Designing a nanobody against a small EDRK-rich factor-like protein

The target is the small EDRK-rich factor-like N-terminal domain-containing protein from Flavilitoribacter nigricans.

Target sequence, possibly one domain of the protein: MAASAQTATPKVADRQVNQQKRIIKGAKDGEVSKKEAVRLERQQKRINRSKKRAKADGEVTKKERAKLHARQNKASRNIKRAKKNNN

Starting nanobody, numbered sequentially along the chain: QVQLAETGGGLVQPGGARTLSCAASESVSNFYLTGWYRQAPGKPRELVAEIYSLGVANYGDSLKGRFTISRDNAANTVNLQMNNLAPEDTALYYCNAFGFRDDGLREYWGQGTQVTVSS

In silico complex, binder last:
Amino acid sequence: MAASAQTATPKVADRQVNQQKRIIKGAKDGEVSKKEAVRLERQQKRINRSKKRAKADGEVTKKERAKLHARQNKASRNIKRAKKNNN
Amino acid sequence: QVQLAETGGGLVQPGGARTLSCAASESVSNFYLTGWYRQAPGKPRELVAEIYSLGVANYGDSLKGRFTISRDNAANTVNLQMNNLAPEDTALYYCNAFGFRDDGLREYWGQGTQVTVSS
């Protein structure tokens, strides 16, 4: 019998793709303004730079990964807020 | 007005490789999403590959491992490397991009470049 194991947290990269899709879709649908999209993309770029720095030494620690996910959580909330502000 | 120009199409033997390039009339770094689509006769247009402003790429399911999208800021192009081509890859390949204008997000398409893999 094989039991399902509790897997690791979702990858930072997968969340980056999903958040990029949310911003673009919101902009296509008119829910995210140009000004909001620029702000949200700037945040995504900052997170990406932090990811690159964390990976530059060849190892991403659990602490660094947790920090990246926390920043992605904030970015997720900001995307949701931007969509509500234009509704 | 943004213009997209595809190059690199043509006739290719089975198993061959080819690089498609999409040149833009403004810096490719201004686009939030750029990509390649293809359409074979009698089939719907399908996503081949797309690359977000951060450099993260996404691929169509049937194309895993054979195709690679990249952005070349120095050449101001978005490129599609296609390997191990087969007759089923025969299609008109379109460059696509999304960028902001004052009135919102705009979508742009190129005219397309034909890739034909001989059978």

Every structure and binding outcome here is computed, and none has been measured.

Mutant 1. What happens when the binder's CDR3 takes the swaps F100W and L105Y? Prediction: the modelled interface deteriorates sharply. In the starting design, Phe100 rests against target Ala27, Lys34 and Ala37, and Leu105 against Ala27 and Lys28. The mutant has no reliable placement, perhaps because this patch cannot fit bulkier side chains. The starting design remains the current lead.

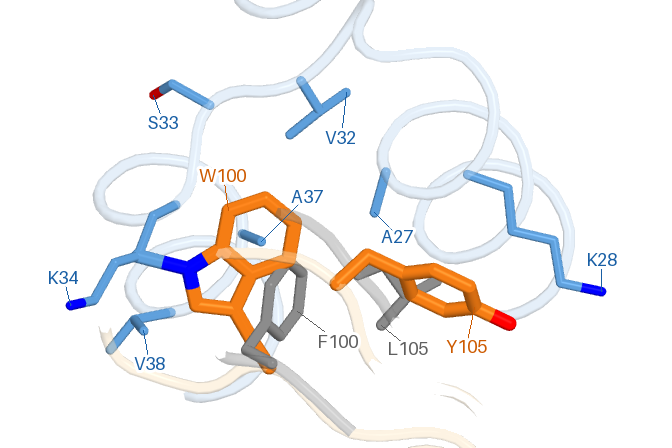
F100W and L105Y near target Ala27, Lys28, Lys34 and Ala37, with old side chains gray, new ones orange and target residues blue. Only one of the repeated predictions is pictured each time, with dashes for its possible hydrogen bonds; a bond that most other predictions lack is treated as absent in the text.

Mutant 2. How about Y52L in CDR2 with F98Y in CDR3? Prediction: the pair is expected to hurt badly. Tyr52 lies against target Gln20 and Lys21, and Phe98 against Lys28, but the mutant cannot be positioned with confidence. Leucine may be a poor substitute for a flat ring, though either swap could be responsible. Both are dropped.

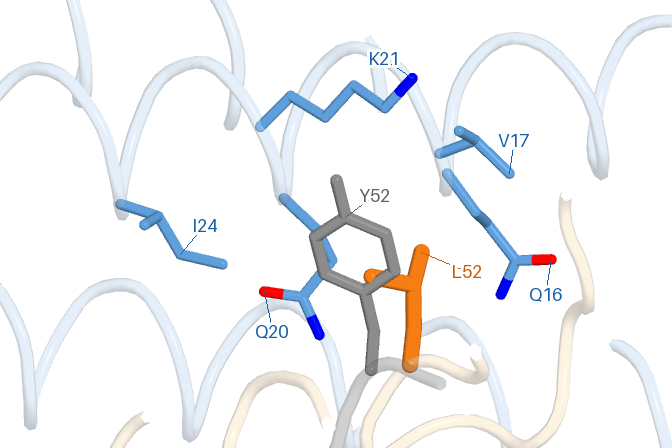
Y52L beside target Val17, Gln20, Lys21 and Ile24.

Mutant 3. What do F98H and R101Y do in CDR3? Prediction: they are harmful. The binder adopts a different pose, with His98 against target Lys45 instead of Lys28. Position 101 trades a glancing contact with target Lys34 for one with Val17. The more polar histidine may hold the original site less well, but the current lead stays without either swap having been isolated.

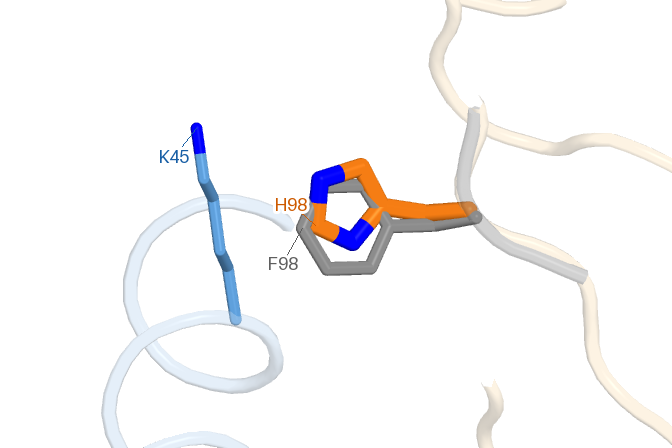
F98H near target Lys45, with the old binder overlaid on the new pose.

Mutant 4. And the neighboring CDR1 swaps Y32L and L33V? Prediction: the modelled interface improves greatly. Leu32 keeps the tyrosine's contacts with target Ile24 and Glu41, while Val33 reaches Ile24, which Leu33 did not steadily touch. Binder Tyr52 also gains Ile24, Phe98 gains Ala27, and Phe100 exchanges Ala27 for Val38, though Leu105 loses Lys28. Smaller side chains plausibly let the loops close around hydrophobic Ile24. This mutant becomes the current lead.

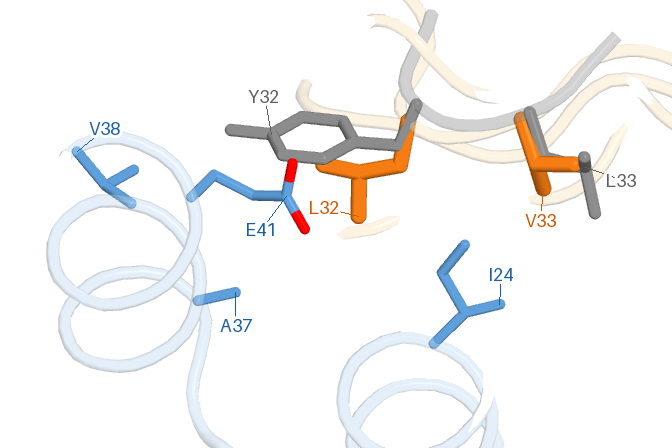
Y32L and L33V with target Ile24, Ala37, Val38 and Glu41.

Mutant 5. What follows from N58Q in CDR2 and F98E in CDR3? Prediction: a large deterioration in the modelled interface. The pose shifts, taking position 58 from target Val17 and Lys21 to Val38 and a hydrogen bond with Arg42. Glu98 abandons target Ile24, Ala27 and Lys28 for a hydrogen bond to Asn48 and a salt bridge to Arg49. Binder Val33 and Tyr52 lose Ile24 too. The new polar bonds apparently cannot repay the lost packing, and neither swap is kept.

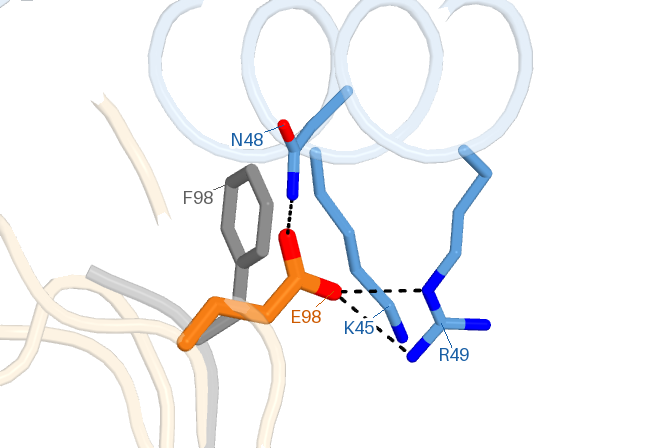
F98E near target Lys45, Asn48 and Arg49, with the old binder overlaid on the new pose.

Mutant 6. What if L32Y restores the CDR1 tyrosine while L54G changes CDR2? Prediction: this is very harmful, and no dependable pose emerges. In the current lead, Leu32 meets target Ile24 and Glu41, and Leu54 spans Gln20, Gln44, Lys45 and Asn48. Glycine has no side chain to cover that surface, and tyrosine may crowd the site at Ile24. Both leucines stay.

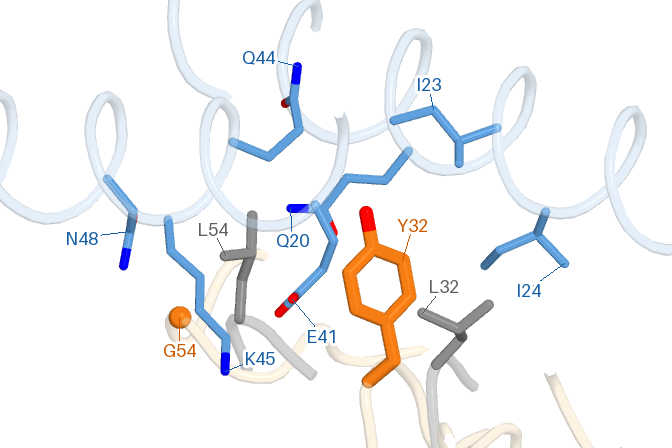
L32Y and L54G among target Gln20, Ile24, Glu41, Gln44, Lys45 and Asn48.

Mutant 7. How do the polar swaps L32Q and Y52D fare? Prediction: they are expected to hurt severely. Binder Leu32 and Tyr52 both cover target Ile24, with Tyr52 also touching Val17 and Gln20. An amide and a carboxylate probably suit this greasy patch poorly, even on a positively charged target. The mutant finds no convincing pose and is set aside.

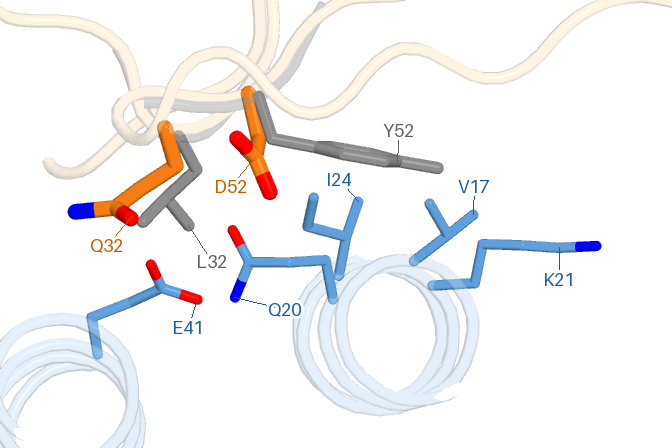
Y52D and L32Q near target Val17, Gln20, Ile24 and Glu41, with the mutant overlaid on the earlier pose.

Mutant 8. What comes of enlarging two CDR2 side chains with V56I and A57V? Prediction: the change is harmless but brings no gain. Ile56 keeps target Val17 and adds Gln16, while position 57 still only grazes Val17 and binder Leu54 loses Gln20. This edge seems tolerant of a little extra bulk. The current lead is unchanged.

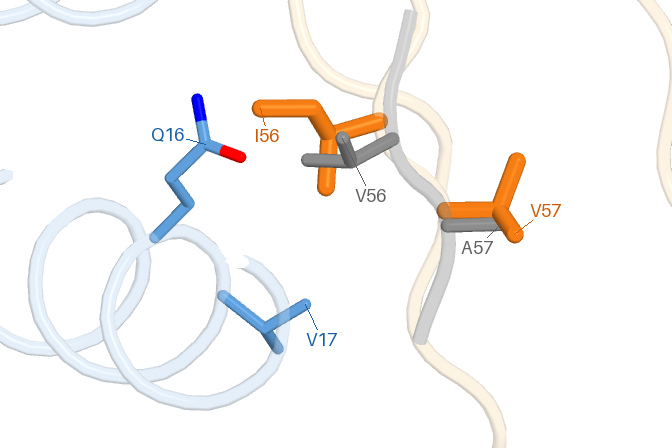
V56I and A57V beside target Gln16 and Val17.

Mutant 9. What about Y52F in CDR2 with D102G in CDR3? Prediction: the pair is helpful. Phe52 keeps the tyrosine's contacts with target Val17, Gln20 and Ile24, suggesting the hydroxyl is dispensable. Asp102 only brushed target Lys34, whereas Gly102 makes a backbone hydrogen bond to it, as binder Arg101 loses its own. Glycine's flexibility may allow this, though the credit cannot be divided. Both swaps enter the current lead.

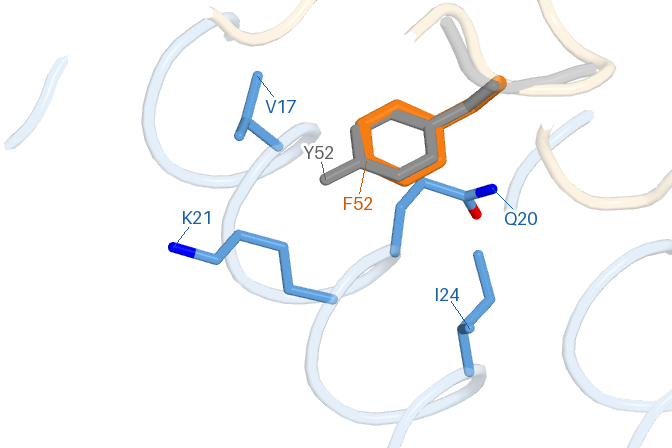
Y52F against target Val17, Gln20, Lys21 and Ile24.

Mutant 10. Where do V33L in CDR1 and F98A in CDR3 take the design? Prediction: the modelled interface holds about level. Leu33 still touches target Ile24, but Ala98 gives up Ile24 and Ala27 and scarcely reaches Lys28. The rest of CDR3 seems to compensate: Phe100 gains target Ala27, Leu105 gains Lys28, and Asp103 bonds to the Lys34 backbone, although the Phe100 contact with Val38 and the Gly102 bond disappear. Neither swap is carried forward.

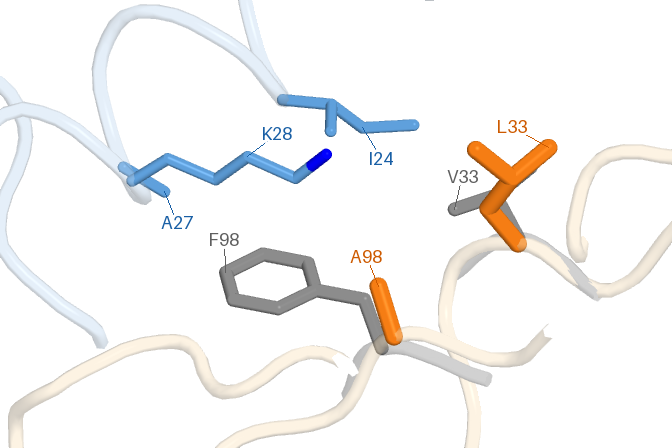
F98A and V33L near target Ile24, Ala27 and Lys28.

Mutant 11. How does CDR3 respond to F98W and G102S? Prediction: these swaps are expected to hurt. Trp98 retains target Lys28 but loses Ile24 and Ala27, and Ser102 lacks glycine's bond to Lys34. Binder Leu105 gains Lys28, but Phe100 loses Val38 and Glu107 loses its salt bridge to Lys28. A larger ring, a stiffer loop or both may be to blame. The current lead stands.

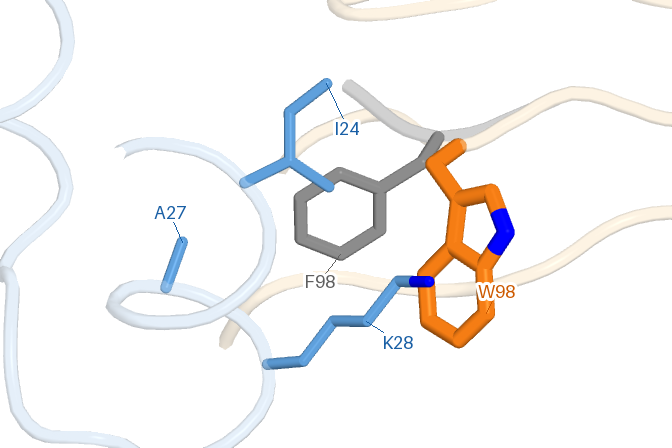
F98W beside target Ile24, Ala27 and Lys28.

Mutant 12. What is the effect of L54I and A57T in CDR2? Prediction: the modelled interface improves. Ile54 preserves leucine's contacts with target Gln20, Gln44 and Asn48, including the backbone hydrogen bond to Asn48, and adds Gln16 and Lys45. Thr57, like alanine, only skims target Val17, and binder Phe52 trades Val17 for Lys21. Isoleucine's branching may fit the carbon stretches of these polar side chains better, though it is not tested alone. This is now the current lead.

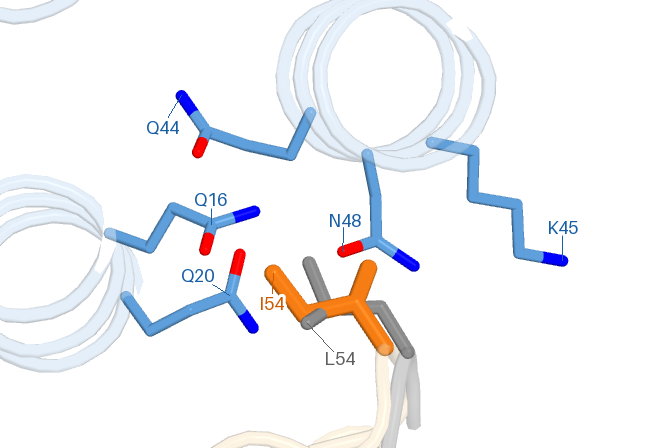
L54I among target Gln16, Gln20, Gln44, Lys45 and Asn48.

Mutant 13. What happens with F98I and L105V in CDR3? Prediction: they are strongly harmful. Ile98 holds target Ile24 but loses Ala27 and Lys28, which Val105 now contacts, whereas Leu105 only brushed target Ala27, Val32 and Lys34. Binder Ile54 loses its packing against Asn48, while Phe52 regains Val17 and Glu50 gains a salt bridge to Lys21. These exchanges do not readily explain so large a setback. The mutant is discarded.

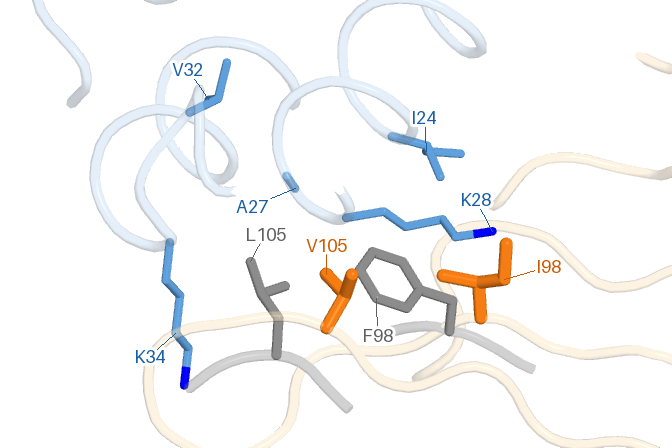
F98I and L105V near target Ile24, Ala27, Lys28, Val32 and Lys34.

Mutant 14. And if F98I is paired with S53G in CDR2? Prediction: this combination is harmless. Ile98 again touches only target Ile24, and Gly53 lacks serine's hydrogen bond to Glu41. Among other shifts, binder Val56 takes over packing against Asn48 from Ile54. Neither the ring nor the serine bond looks essential, which points to L105V, or its pairing with F98I, as the trouble in mutant 13. The current lead is retained.

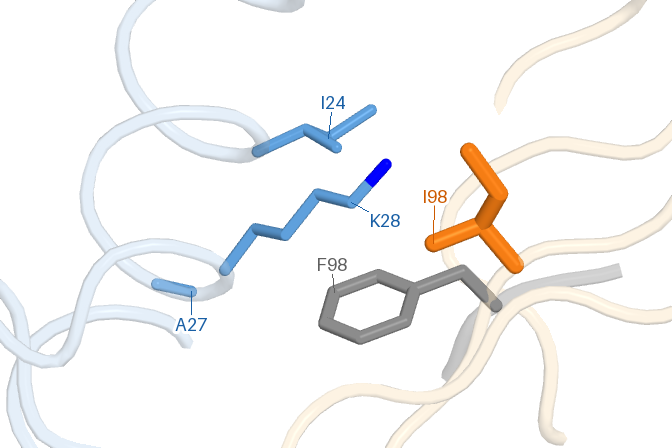
F98I beside target Ile24, Ala27 and Lys28.

Mutant 15. What does L105V do alongside another CDR3 swap, G99L? Prediction: the modelled interface deteriorates. Position 99 makes no lasting target contact as either residue. Val105 again moves in against target Ala27 and Lys28, and binder Phe98 loses Ala27. Valine may draw the loop into a less favorable shape, although losing Gly99 could also matter. Both swaps are dropped.

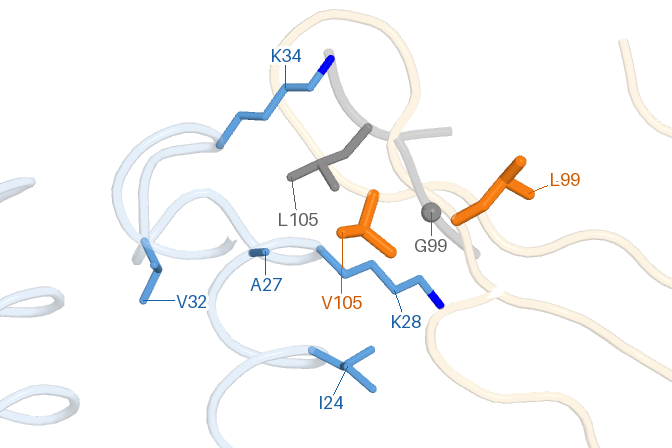
L105V and G99L near target Ile24, Ala27, Lys28, Val32 and Lys34.

Mutant 16. How do F98Y and G104D in CDR3 compare? Prediction: they are expected neither to help nor to hurt. Tyr98 keeps target Ile24 and Lys28 but loses Ala27, and Asp104 gives up glycine's faint contact with Lys34 without forming a steady salt bridge. Binder Leu105 gains Ile24, while Ile54 and Val56 shed some packing. Tyrosine's acceptance here casts suspicion on Y52L in mutant 2, albeit in a different background. The current lead stays.

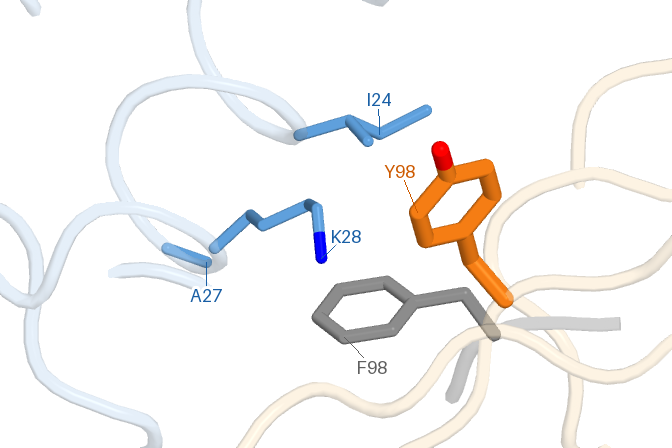
F98Y beside target Ile24, Ala27 and Lys28.

The best design overall is mutant 12, carrying Y32L, L33V, Y52F, L54I, A57T and D102G. Its interface is modelled with confidence and is predicted to be far better than the starting one.

Final sequence: QVQLAETGGGLVQPGGARTLSCAASESVSNFLVTGWYRQAPGKPRELVAEIFSIGVTNYGDSLKGRFTISRDNAANTVNLQMNNLAPEDTALYYCNAFGFRGDGLREYWGQGTQVTVSS

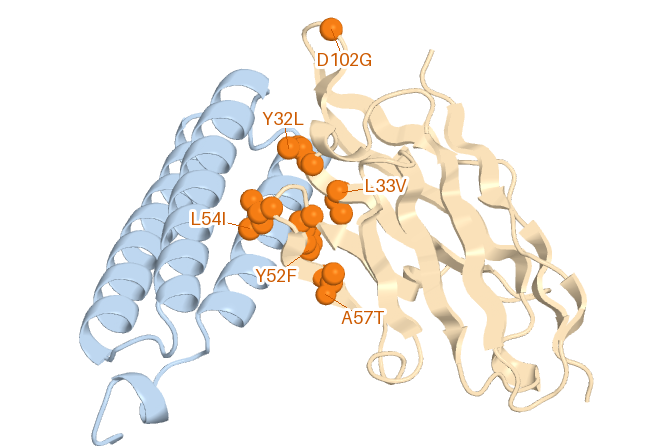
The final complex, with the target pale blue, the binder pale orange and side chains that differ from the start as orange spheres.

What does this largely helical site want? The predictions favor hydrophobic cover around target Ile24, supplied by binder Leu32, Val33, Phe52 and Phe98. They favor leucine at 32, valine or leucine at 33, and an aromatic ring at 52. Position 54 does best with a branched aliphatic side chain spanning target Gln16, Gln20, Gln44, Lys45 and Asn48. In CDR3, they favor Phe100 against target Lys34, Ala37 and Val38, a flexible Gly102 bonding to Lys34, and leaving Leu105 in place. Binder Ser53 and Glu107 add polar links to target Glu41 and Lys28, though the first appears dispensable.

Position 98 is more forgiving, accepting alanine, isoleucine or tyrosine in some combinations, while mutants with histidine, glutamate or tryptophan there fare worse. With the caution that every swap comes with a partner, the predictions argue against glutamine at 32, leucine or aspartate at 52, glycine at 54, valine at 105, and extra bulk at 100 and 105 together. Despite the target's many lysines and arginines, they favor close nonpolar packing over added acidic side chains.